# Recognition of a YjzC family protein by a nanobody

The target is a YjzC family protein from Bacillaceae: MRDNTVGGVMMDNNEYREYRTGQGVPVSGSYICQSGKRTKLRKDDTFPACPDSGNETLWKHDTLPS

The starting binder is a nanobody, numbered sequentially along its chain: QVQLVESGGALVQPGGSLRLSCAASGFISSNAWMRWYRQAPGKEREWVAGMSSRTRMTSYEDSVKGRFTISRDDARNTVYLQMNSLKPEDTAVYYCNVLDYGEYWGQGTQVTVSS

Predicted structure:
Amino acid sequence: MRDNTVGGVMMDNNEYREYRTGQGVPVSGSYICQSGKRTKLRKDDTFPACPDSGNETLWKHDTLPS
Amino acid sequence: QVQLVESGGALVQPGGSLRLSCAASGFISSNAWMRWYRQAPGKEREWVAGMSSRTRMTSYEDSVKGRFTISRDDARNTVYLQMNSLKPEDTAVYYCNVLDYGEYWGQGTQVTVSS
């Protein structure tokens, strides 16, 4: 039941948060959008529109193993 | 482990409609994105549509907006792509994709739009 912990012992419920274009970036890192494009973002940046289309999209931390 | 099986690909005339299905076996978490991709002959695979499991927010590649609709039947653990107003340029192998902690692909289903 408590397998929503990503990144270890964070203070809140480690949600695998998805973010929308325009939301603030909570932690610097690599993010992936729904179309599969990856972008490195810094804390306090704003999640951008889709790099390909310019439309609003969803983002989440890029957790895929390489 | 998630396995994905697409079905519903067919030969249709321009202007026709088709619904693709993607049956999933295994666990798909509430954090997963369900997506459709397609690959036309001689082209790279391209993203077509996506849906968030958590919020159900949908998104579409511009060329299919208004014609294609992604949807999900939770009881059947199945994702659909309803394709209307089909054009010859929609001809491709269509792939179901799930991005969760890992990434999973189906084997594809052929859609051919031709007079």

Every structure and effect described here comes from computational prediction, not from measurement.

## CDR2 and the neighboring loops

The first mutant changes binder Ser52 to Tyr and Tyr101 to Trp, and is predicted to bind far worse than the starting design, which remains the baseline. Ser52, in CDR2, hydrogen bonds to target Glu18, while Tyr101, in CDR3, only grazes target Thr63 and Leu64. The mutant has no reliable placement on the target. A bulky ring may not fit where the small hydroxyl meets the carboxylate, but either replacement could be responsible.

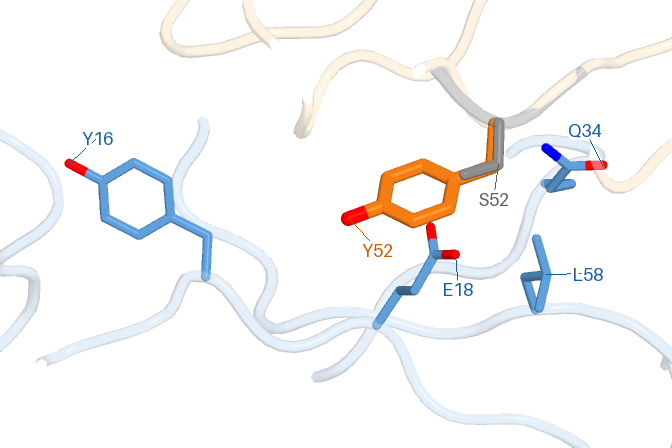
Ser52 to Tyr is overlaid on the earlier pose near target Tyr16, Glu18, Gln34 and Leu58, with the old side chain gray, the new one orange and target residues blue. These views use one predicted model apiece and draw its polar contacts as dashes; a bond that most other predictions lack is treated as absent in the text.

Changing binder Met34 to Asp and Arg56 to Gly is predicted to boost binding, and both replacements enter the baseline. Neither original residue has a steady partner, nor does Gly56 in CDR2. In CDR1, however, Asp34 forms a salt bridge with target Arg2, Ile28 settles against that arginine, and Ser30 pairs its backbone with that of target Asp3. Engaging the target's N-terminal segment may underlie the gain, though neither replacement is tested alone.

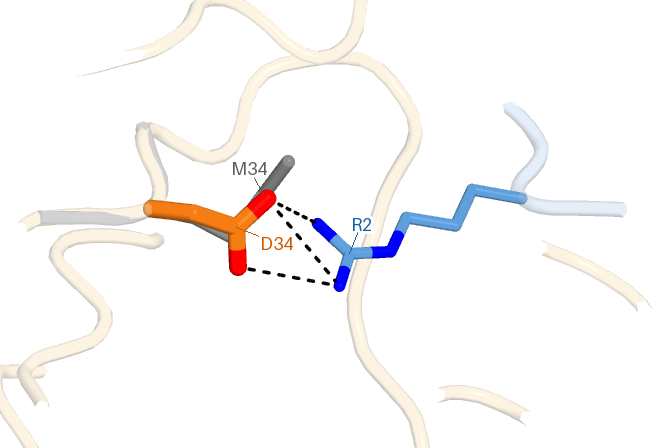
Met34 to Asp is shown near target Arg2, with the earlier binder overlaid on the mutant's pose.

Binder Thr55 to Gly with Met57 to Gly, both in CDR2, brings a large predicted loss. In the baseline, Thr55 hydrogen bonds to target Glu18, and Met57 lies against target Glu56 and Leu58. Glycine offers neither a hydroxyl nor a hydrophobic side chain, and no dependable complex emerges. With Gly56 between them, the new glycines may also make the loop too flexible.

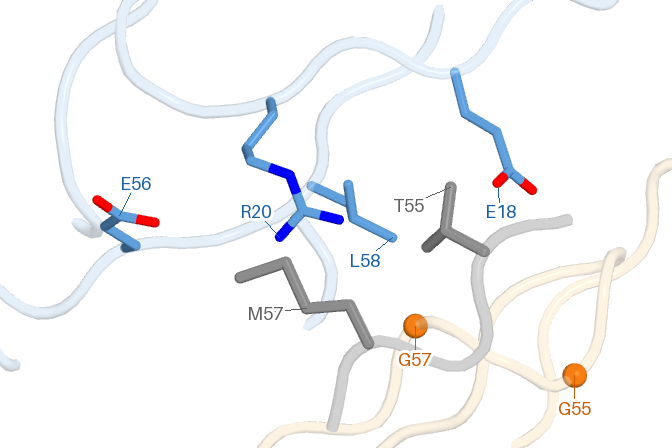
Thr55 to Gly and Met57 to Gly appear with target Glu18, Arg20, Glu56 and Leu58.

## CDR1 and CDR2 around target Arg2, Glu18 and Gln34

A mutant combining binder Trp33 to Ser with Ser53 to Thr is predicted to bind much worse. Trp33, in CDR1, hydrogen bonds to target Glu18 and rests on target Cys33, Gln34, Leu58, Trp59 and Lys60. Ser53, in CDR2, hydrogen bonds to target Arg2. The mutant's position is uncertain. Removing the broad indole seems the likelier cause, although threonine's added methyl group could also contribute.

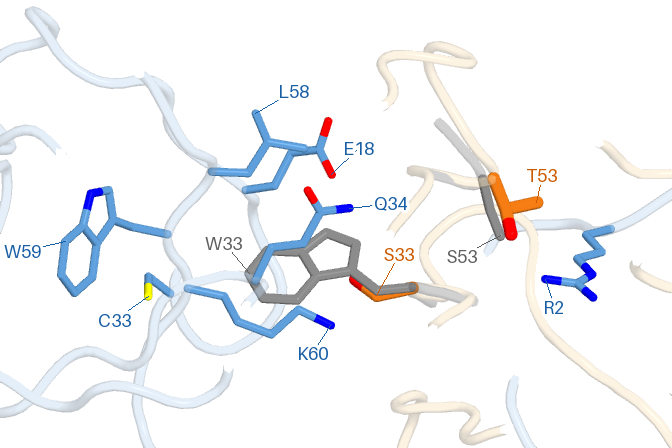
Trp33 to Ser and Ser53 to Thr are overlaid on the earlier pose among target Arg2, Glu18, Cys33, Gln34, Leu58, Trp59 and Lys60.

Pairing binder Ile28 to Thr with Thr55 to Gly is predicted to diminish binding sharply. The first replacement puts a smaller, more polar group where CDR1 leans on target Arg2, and the second removes a hydroxyl that bonds to target Glu18. No trustworthy arrangement of the chains results. Both mutants containing Gly55 fare badly, which casts suspicion on it without isolating its effect.

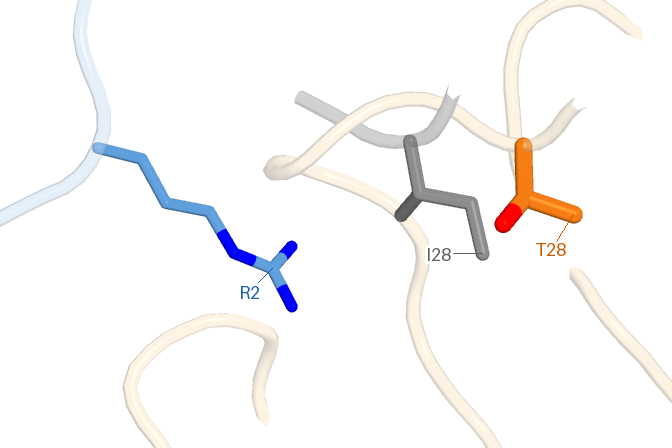
Ile28 to Thr is shown beside target Arg2.

Binder Arg35 to His with Met57 to Thr also gives a large predicted loss. Arg35, in CDR1, hydrogen bonds to the backbone of target Gln34, which histidine may be too short to reach. Threonine offers less nonpolar surface than methionine to target Glu56 and Leu58. These explanations remain tentative because the mutant cannot be placed with confidence.

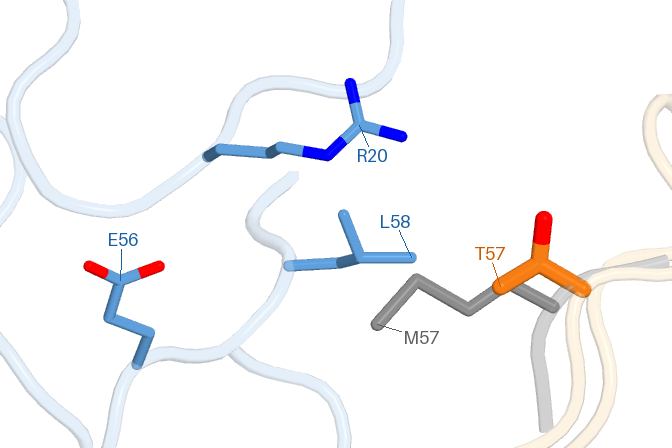
Met57 to Thr is shown with target Arg20, Glu56 and Leu58.

## The CDR2 side of the interface

On its own, binder Met57 to Phe is predicted to bind better, and it joins the baseline. The ring keeps methionine's contacts with target Glu56 and Leu58 and extends to target Arg20, Gln34 and Thr57. Binder framework residue Trp47 also gains a hydrogen bond to the backbone of target Gln34. A hydrophobic group less flexible than methionine may sit better against Leu58, so the wider reach need not be the cause.

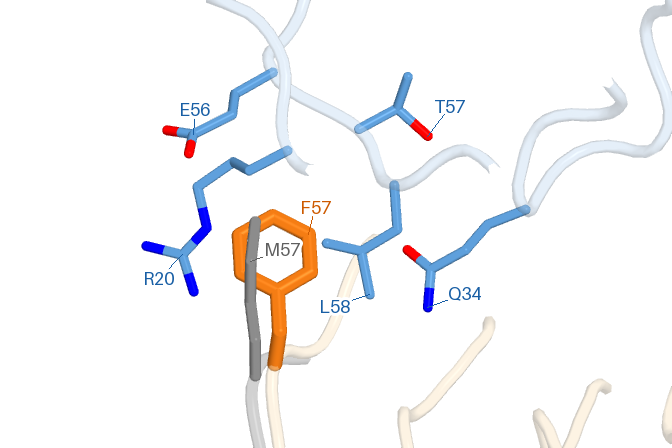
Met57 to Phe appears among target Arg20, Gln34, Glu56, Thr57 and Leu58.

Binder Ser53 to Ala leaves predicted binding essentially unchanged, and the baseline keeps serine. The hydrogen bond to target Arg2 disappears with the hydroxyl, and that arginine also loses its packing with binder Ile28 and its salt bridge with binder Asp34. In exchange, it no longer lies close to the like charge of binder Arg72, and binder Tyr101 meets target Thr63. These changes may cancel, or the Arg2 contacts may simply be worth little.

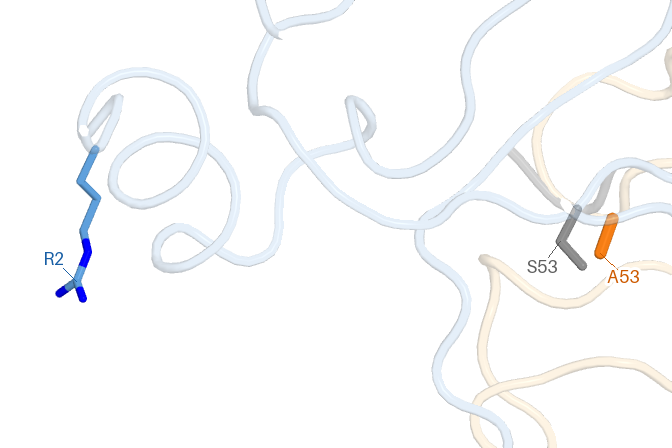
Ser53 to Ala is shown next to target Arg2.

Changing binder Met51 to Gln and Arg54 to Tyr is predicted to diminish binding. Position 51 only brushes target Gln34 with either side chain. Arg54 makes glancing contact with target Asn4, Asp12 and Glu18, whereas Tyr54 rests against Glu18. Meanwhile, binder Leu99 in CDR3 loses both its packing and its backbone hydrogen bond with target Lys60, a loss that may outweigh the new local contact.

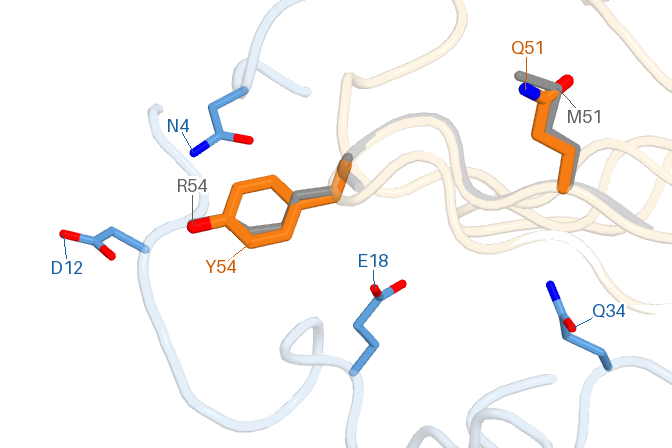
Arg54 to Tyr and Met51 to Gln appear with target Asn4, Asp12, Glu18 and Gln34.

The single replacement of binder Phe57 to Gly produces a predicted loss. Glycine retains none of the ring's contacts around target Leu58, and nearby binder Thr55 loses its hydrogen bond to target Glu18. A side chain at position 57 therefore seems useful for covering this patch, and perhaps for steadying the loop.

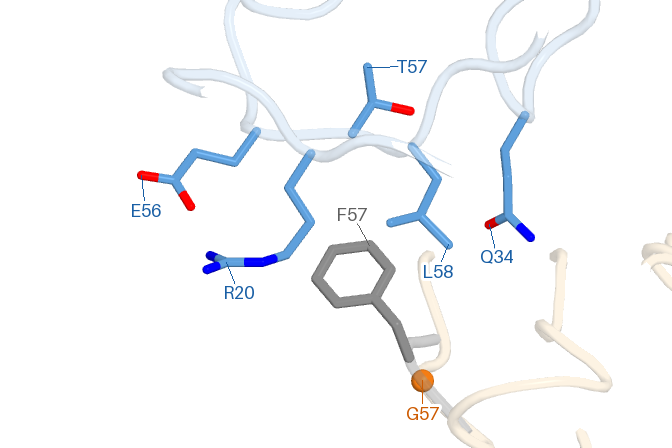
Phe57 to Gly is shown against target Arg20, Gln34, Glu56, Thr57 and Leu58.

## CDR1 and CDR3 around target Lys60

With binder Ser29 to Thr and Leu99 to Gly, the nanobody is predicted to bind far worse. Ser29, in CDR1, only skims target Arg2, Asp3 and Thr5. Leu99 nestles against target Ile32, Lys60 and Leu64 and makes a backbone hydrogen bond to Lys60. The mutant has no well-defined binding mode. Stripping leucine from this largely nonpolar surface is the more plausible cause, though the replacements are not separated.

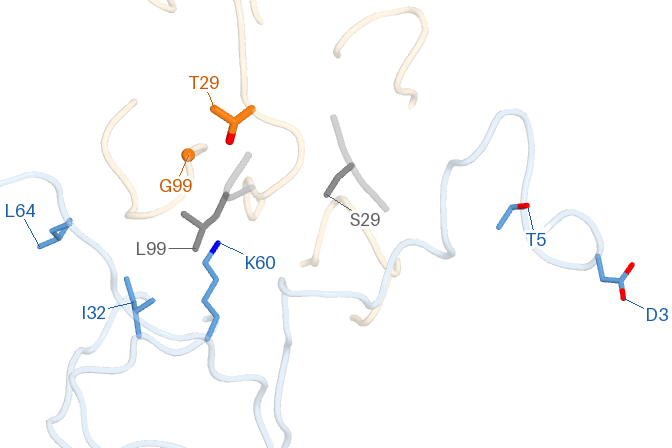
Leu99 to Gly and Ser29 to Thr appear with target Asp3, Thr5, Ile32, Lys60 and Leu64.

Binder Phe27 to Leu with Asn31 to Met, both in CDR1, yields a predicted gain and becomes the baseline. Leu27 gives up the ring's contacts with target Asp3 and Thr5. Met31, like asparagine, lies against target Tyr16 and makes a backbone hydrogen bond to target Lys60. The additions come elsewhere: binder Asp100 and Tyr101 form backbone hydrogen bonds to target Tyr16, and binder Ser30 gains a bond to the backbone of target Asp3. The benefit may thus be indirect, arising from how the loops settle.

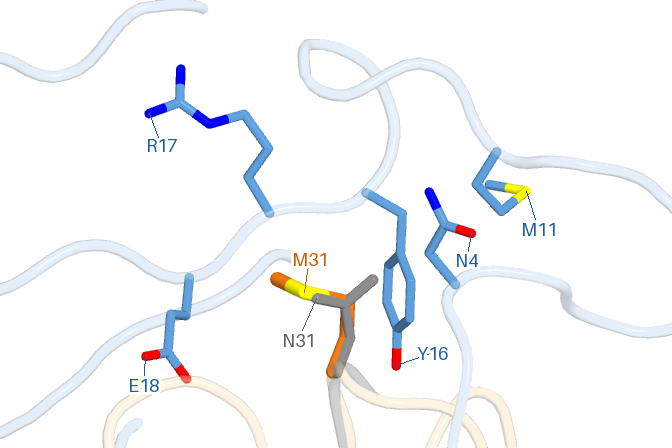
Asn31 to Met is shown among target Asn4, Met11, Tyr16, Arg17 and Glu18.

Changing binder Trp33 to Phe is predicted to diminish binding. The smaller ring still meets target Cys33, Gln34, Leu58 and Lys60, but no longer reaches target Ile32 or Trp59, and it lacks the indole NH that bonds to target Glu18. The CDR3 backbone bonds to target Tyr16 also vanish, although binder Tyr37 gains a bond to the backbone of target Ser35. An aromatic ring alone appears insufficient to replace tryptophan's size and hydrogen bond donor.

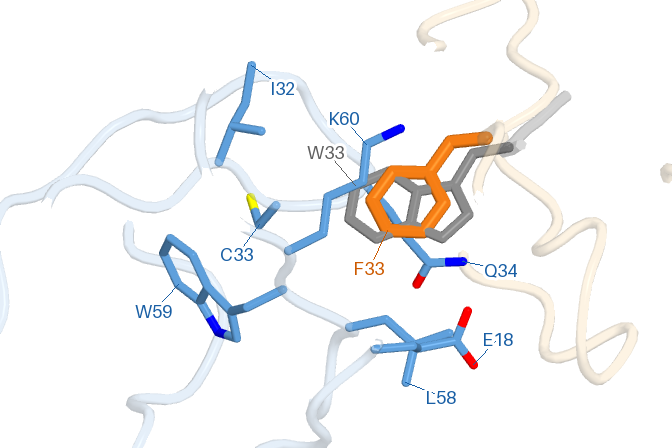
Trp33 to Phe appears with target Glu18, Ile32, Cys33, Gln34, Leu58, Trp59 and Lys60.

## The surface formed by target Glu18, Gln34 and Leu58

Binder Phe57 to Leu is predicted to bind about as well as the baseline, which retains phenylalanine. Leucine contacts only target Leu58, and the hydrogen bonds from binder Thr55 to target Glu18 and from binder Ser59 to target Gln34 are lost. Set beside the glycine mutant, this suggests that hydrophobic cover of Leu58 matters more than the ring's full footprint.

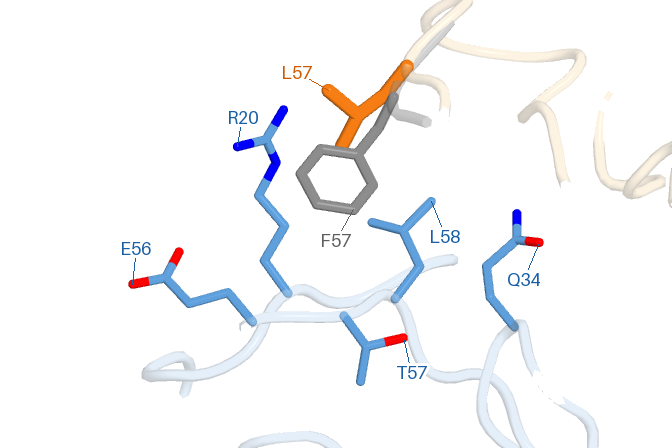
Phe57 to Leu is shown with target Arg20, Gln34, Glu56, Thr57 and Leu58.

Combining binder Met51 to Phe with Phe57 to Ile makes little predicted difference, and neither replacement is kept. Position 51 still only grazes target Gln34, while Ile57 keeps just the contact with target Leu58. Elsewhere, binder Ser29 meets target Val6, binder Ser30 meets target Arg2, and binder Tyr37 bonds to the backbone of target Ser35. A branched hydrophobic residue again seems adequate at position 57, though these additions could mask a cost.

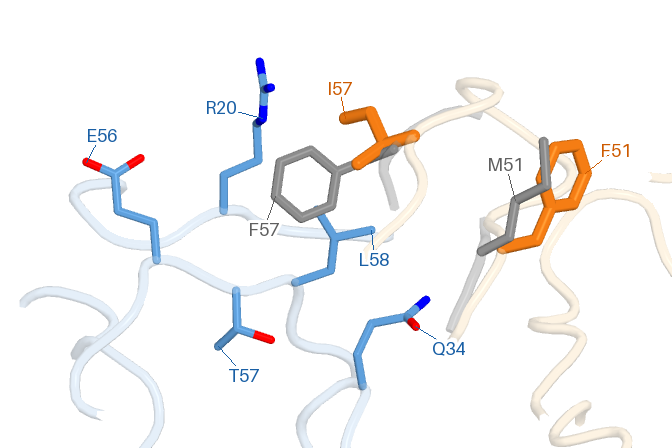
Phe57 to Ile and Met51 to Phe appear with target Arg20, Gln34, Glu56, Thr57 and Leu58.

Binder Trp33 to Gln together with Arg35 to Leu causes a large predicted loss. Glutamine can donate a hydrogen bond but lacks the flat face that tryptophan presents to the target. Leucine's side chain cannot reproduce arginine's bond to the backbone of target Gln34. No credible complex is obtained, and either change in CDR1 might account for that.

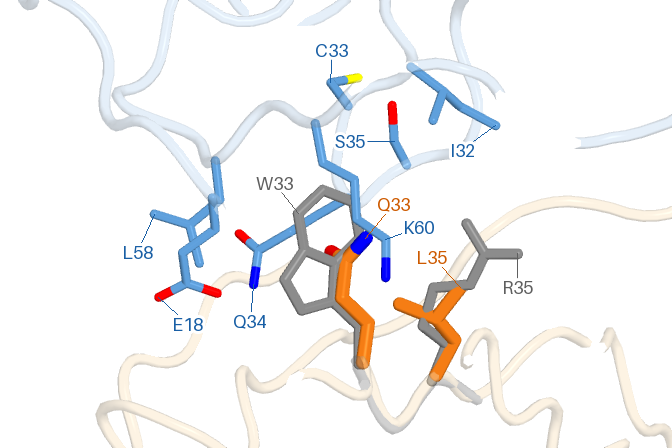
Trp33 to Gln and Arg35 to Leu are overlaid on the earlier pose near target Glu18, Ile32, Cys33, Gln34, Ser35, Leu58 and Lys60.

Changing binder Thr55 to Ser and Ser59 to Gly, both in CDR2, is predicted to boost binding, and both are carried forward. Ser55 preserves the hydrogen bond to target Glu18. Gly59 gives up serine's bond to target Gln34, but the backbone of binder Gly50 now bonds to that residue. Binder Arg72 also gains packing against target Arg2, and binder Tyr101 against target Met11. Smaller side chains may allow a closer fit, though the share of each replacement is unknown.

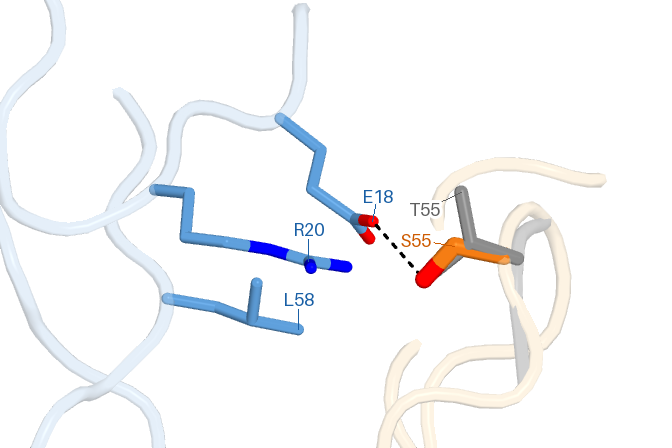
Thr55 to Ser is shown near target Glu18, Arg20 and Leu58.

## The interface as a whole

This last mutant is the best design overall and is predicted to bind far better than the start, in a confidently modelled complex. It carries Phe27 to Leu, Asn31 to Met, Met34 to Asp, Thr55 to Ser, Arg56 to Gly, Met57 to Phe and Ser59 to Gly.

Its sequence is: QVQLVESGGALVQPGGSLRLSCAASGLISSMAWDRWYRQAPGKEREWVAGMSSRSGFTGYEDSVKGRFTISRDDARNTVYLQMNSLKPEDTAVYYCNVLDYGEYWGQGTQVTVSS

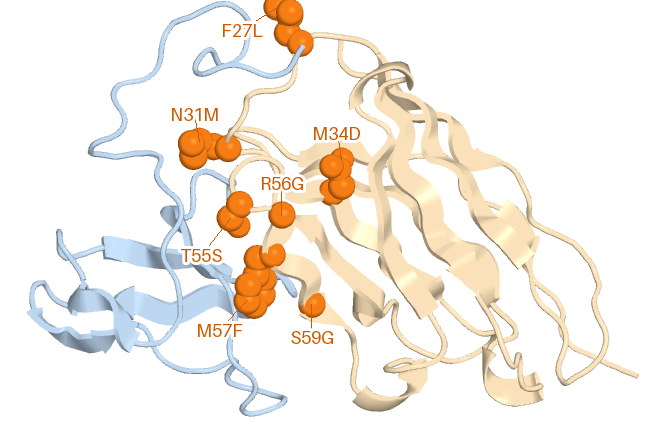
The final complex shows the target in pale blue and the binder in pale orange, with side chains that differ from the start as orange spheres.

The predictions most clearly favor tryptophan at binder position 33, where it bonds to target Glu18 and spans the surface around target Gln34 and Lys60, and a substantial hydrophobic residue at position 57, over target Leu58. Phenylalanine serves there, with leucine and probably isoleucine comparable. Paired replacements give less direct support for binder Leu99 against target Ile32, Lys60 and Leu64, for Arg35 reaching the backbone of target Gln34, and for small hydroxyl side chains at positions 52 and 55 facing target Glu18.

Around this core, the predictions favor binder Asp34 with Gly56, Leu27 with Met31, and Ser55 with Gly59. These pairs accompany new contacts with the target's N-terminal segment, Tyr16 and Gln34, although the salt bridge to target Arg2 appears dispensable. The changes to avoid are shrinking binder Trp33 and placing glycine at position 57. More tentatively, the predictions also disfavor glycine at binder position 55 or 99, a bulky ring at 52, replacement of Arg35, and the combination of Gln51 with Tyr54.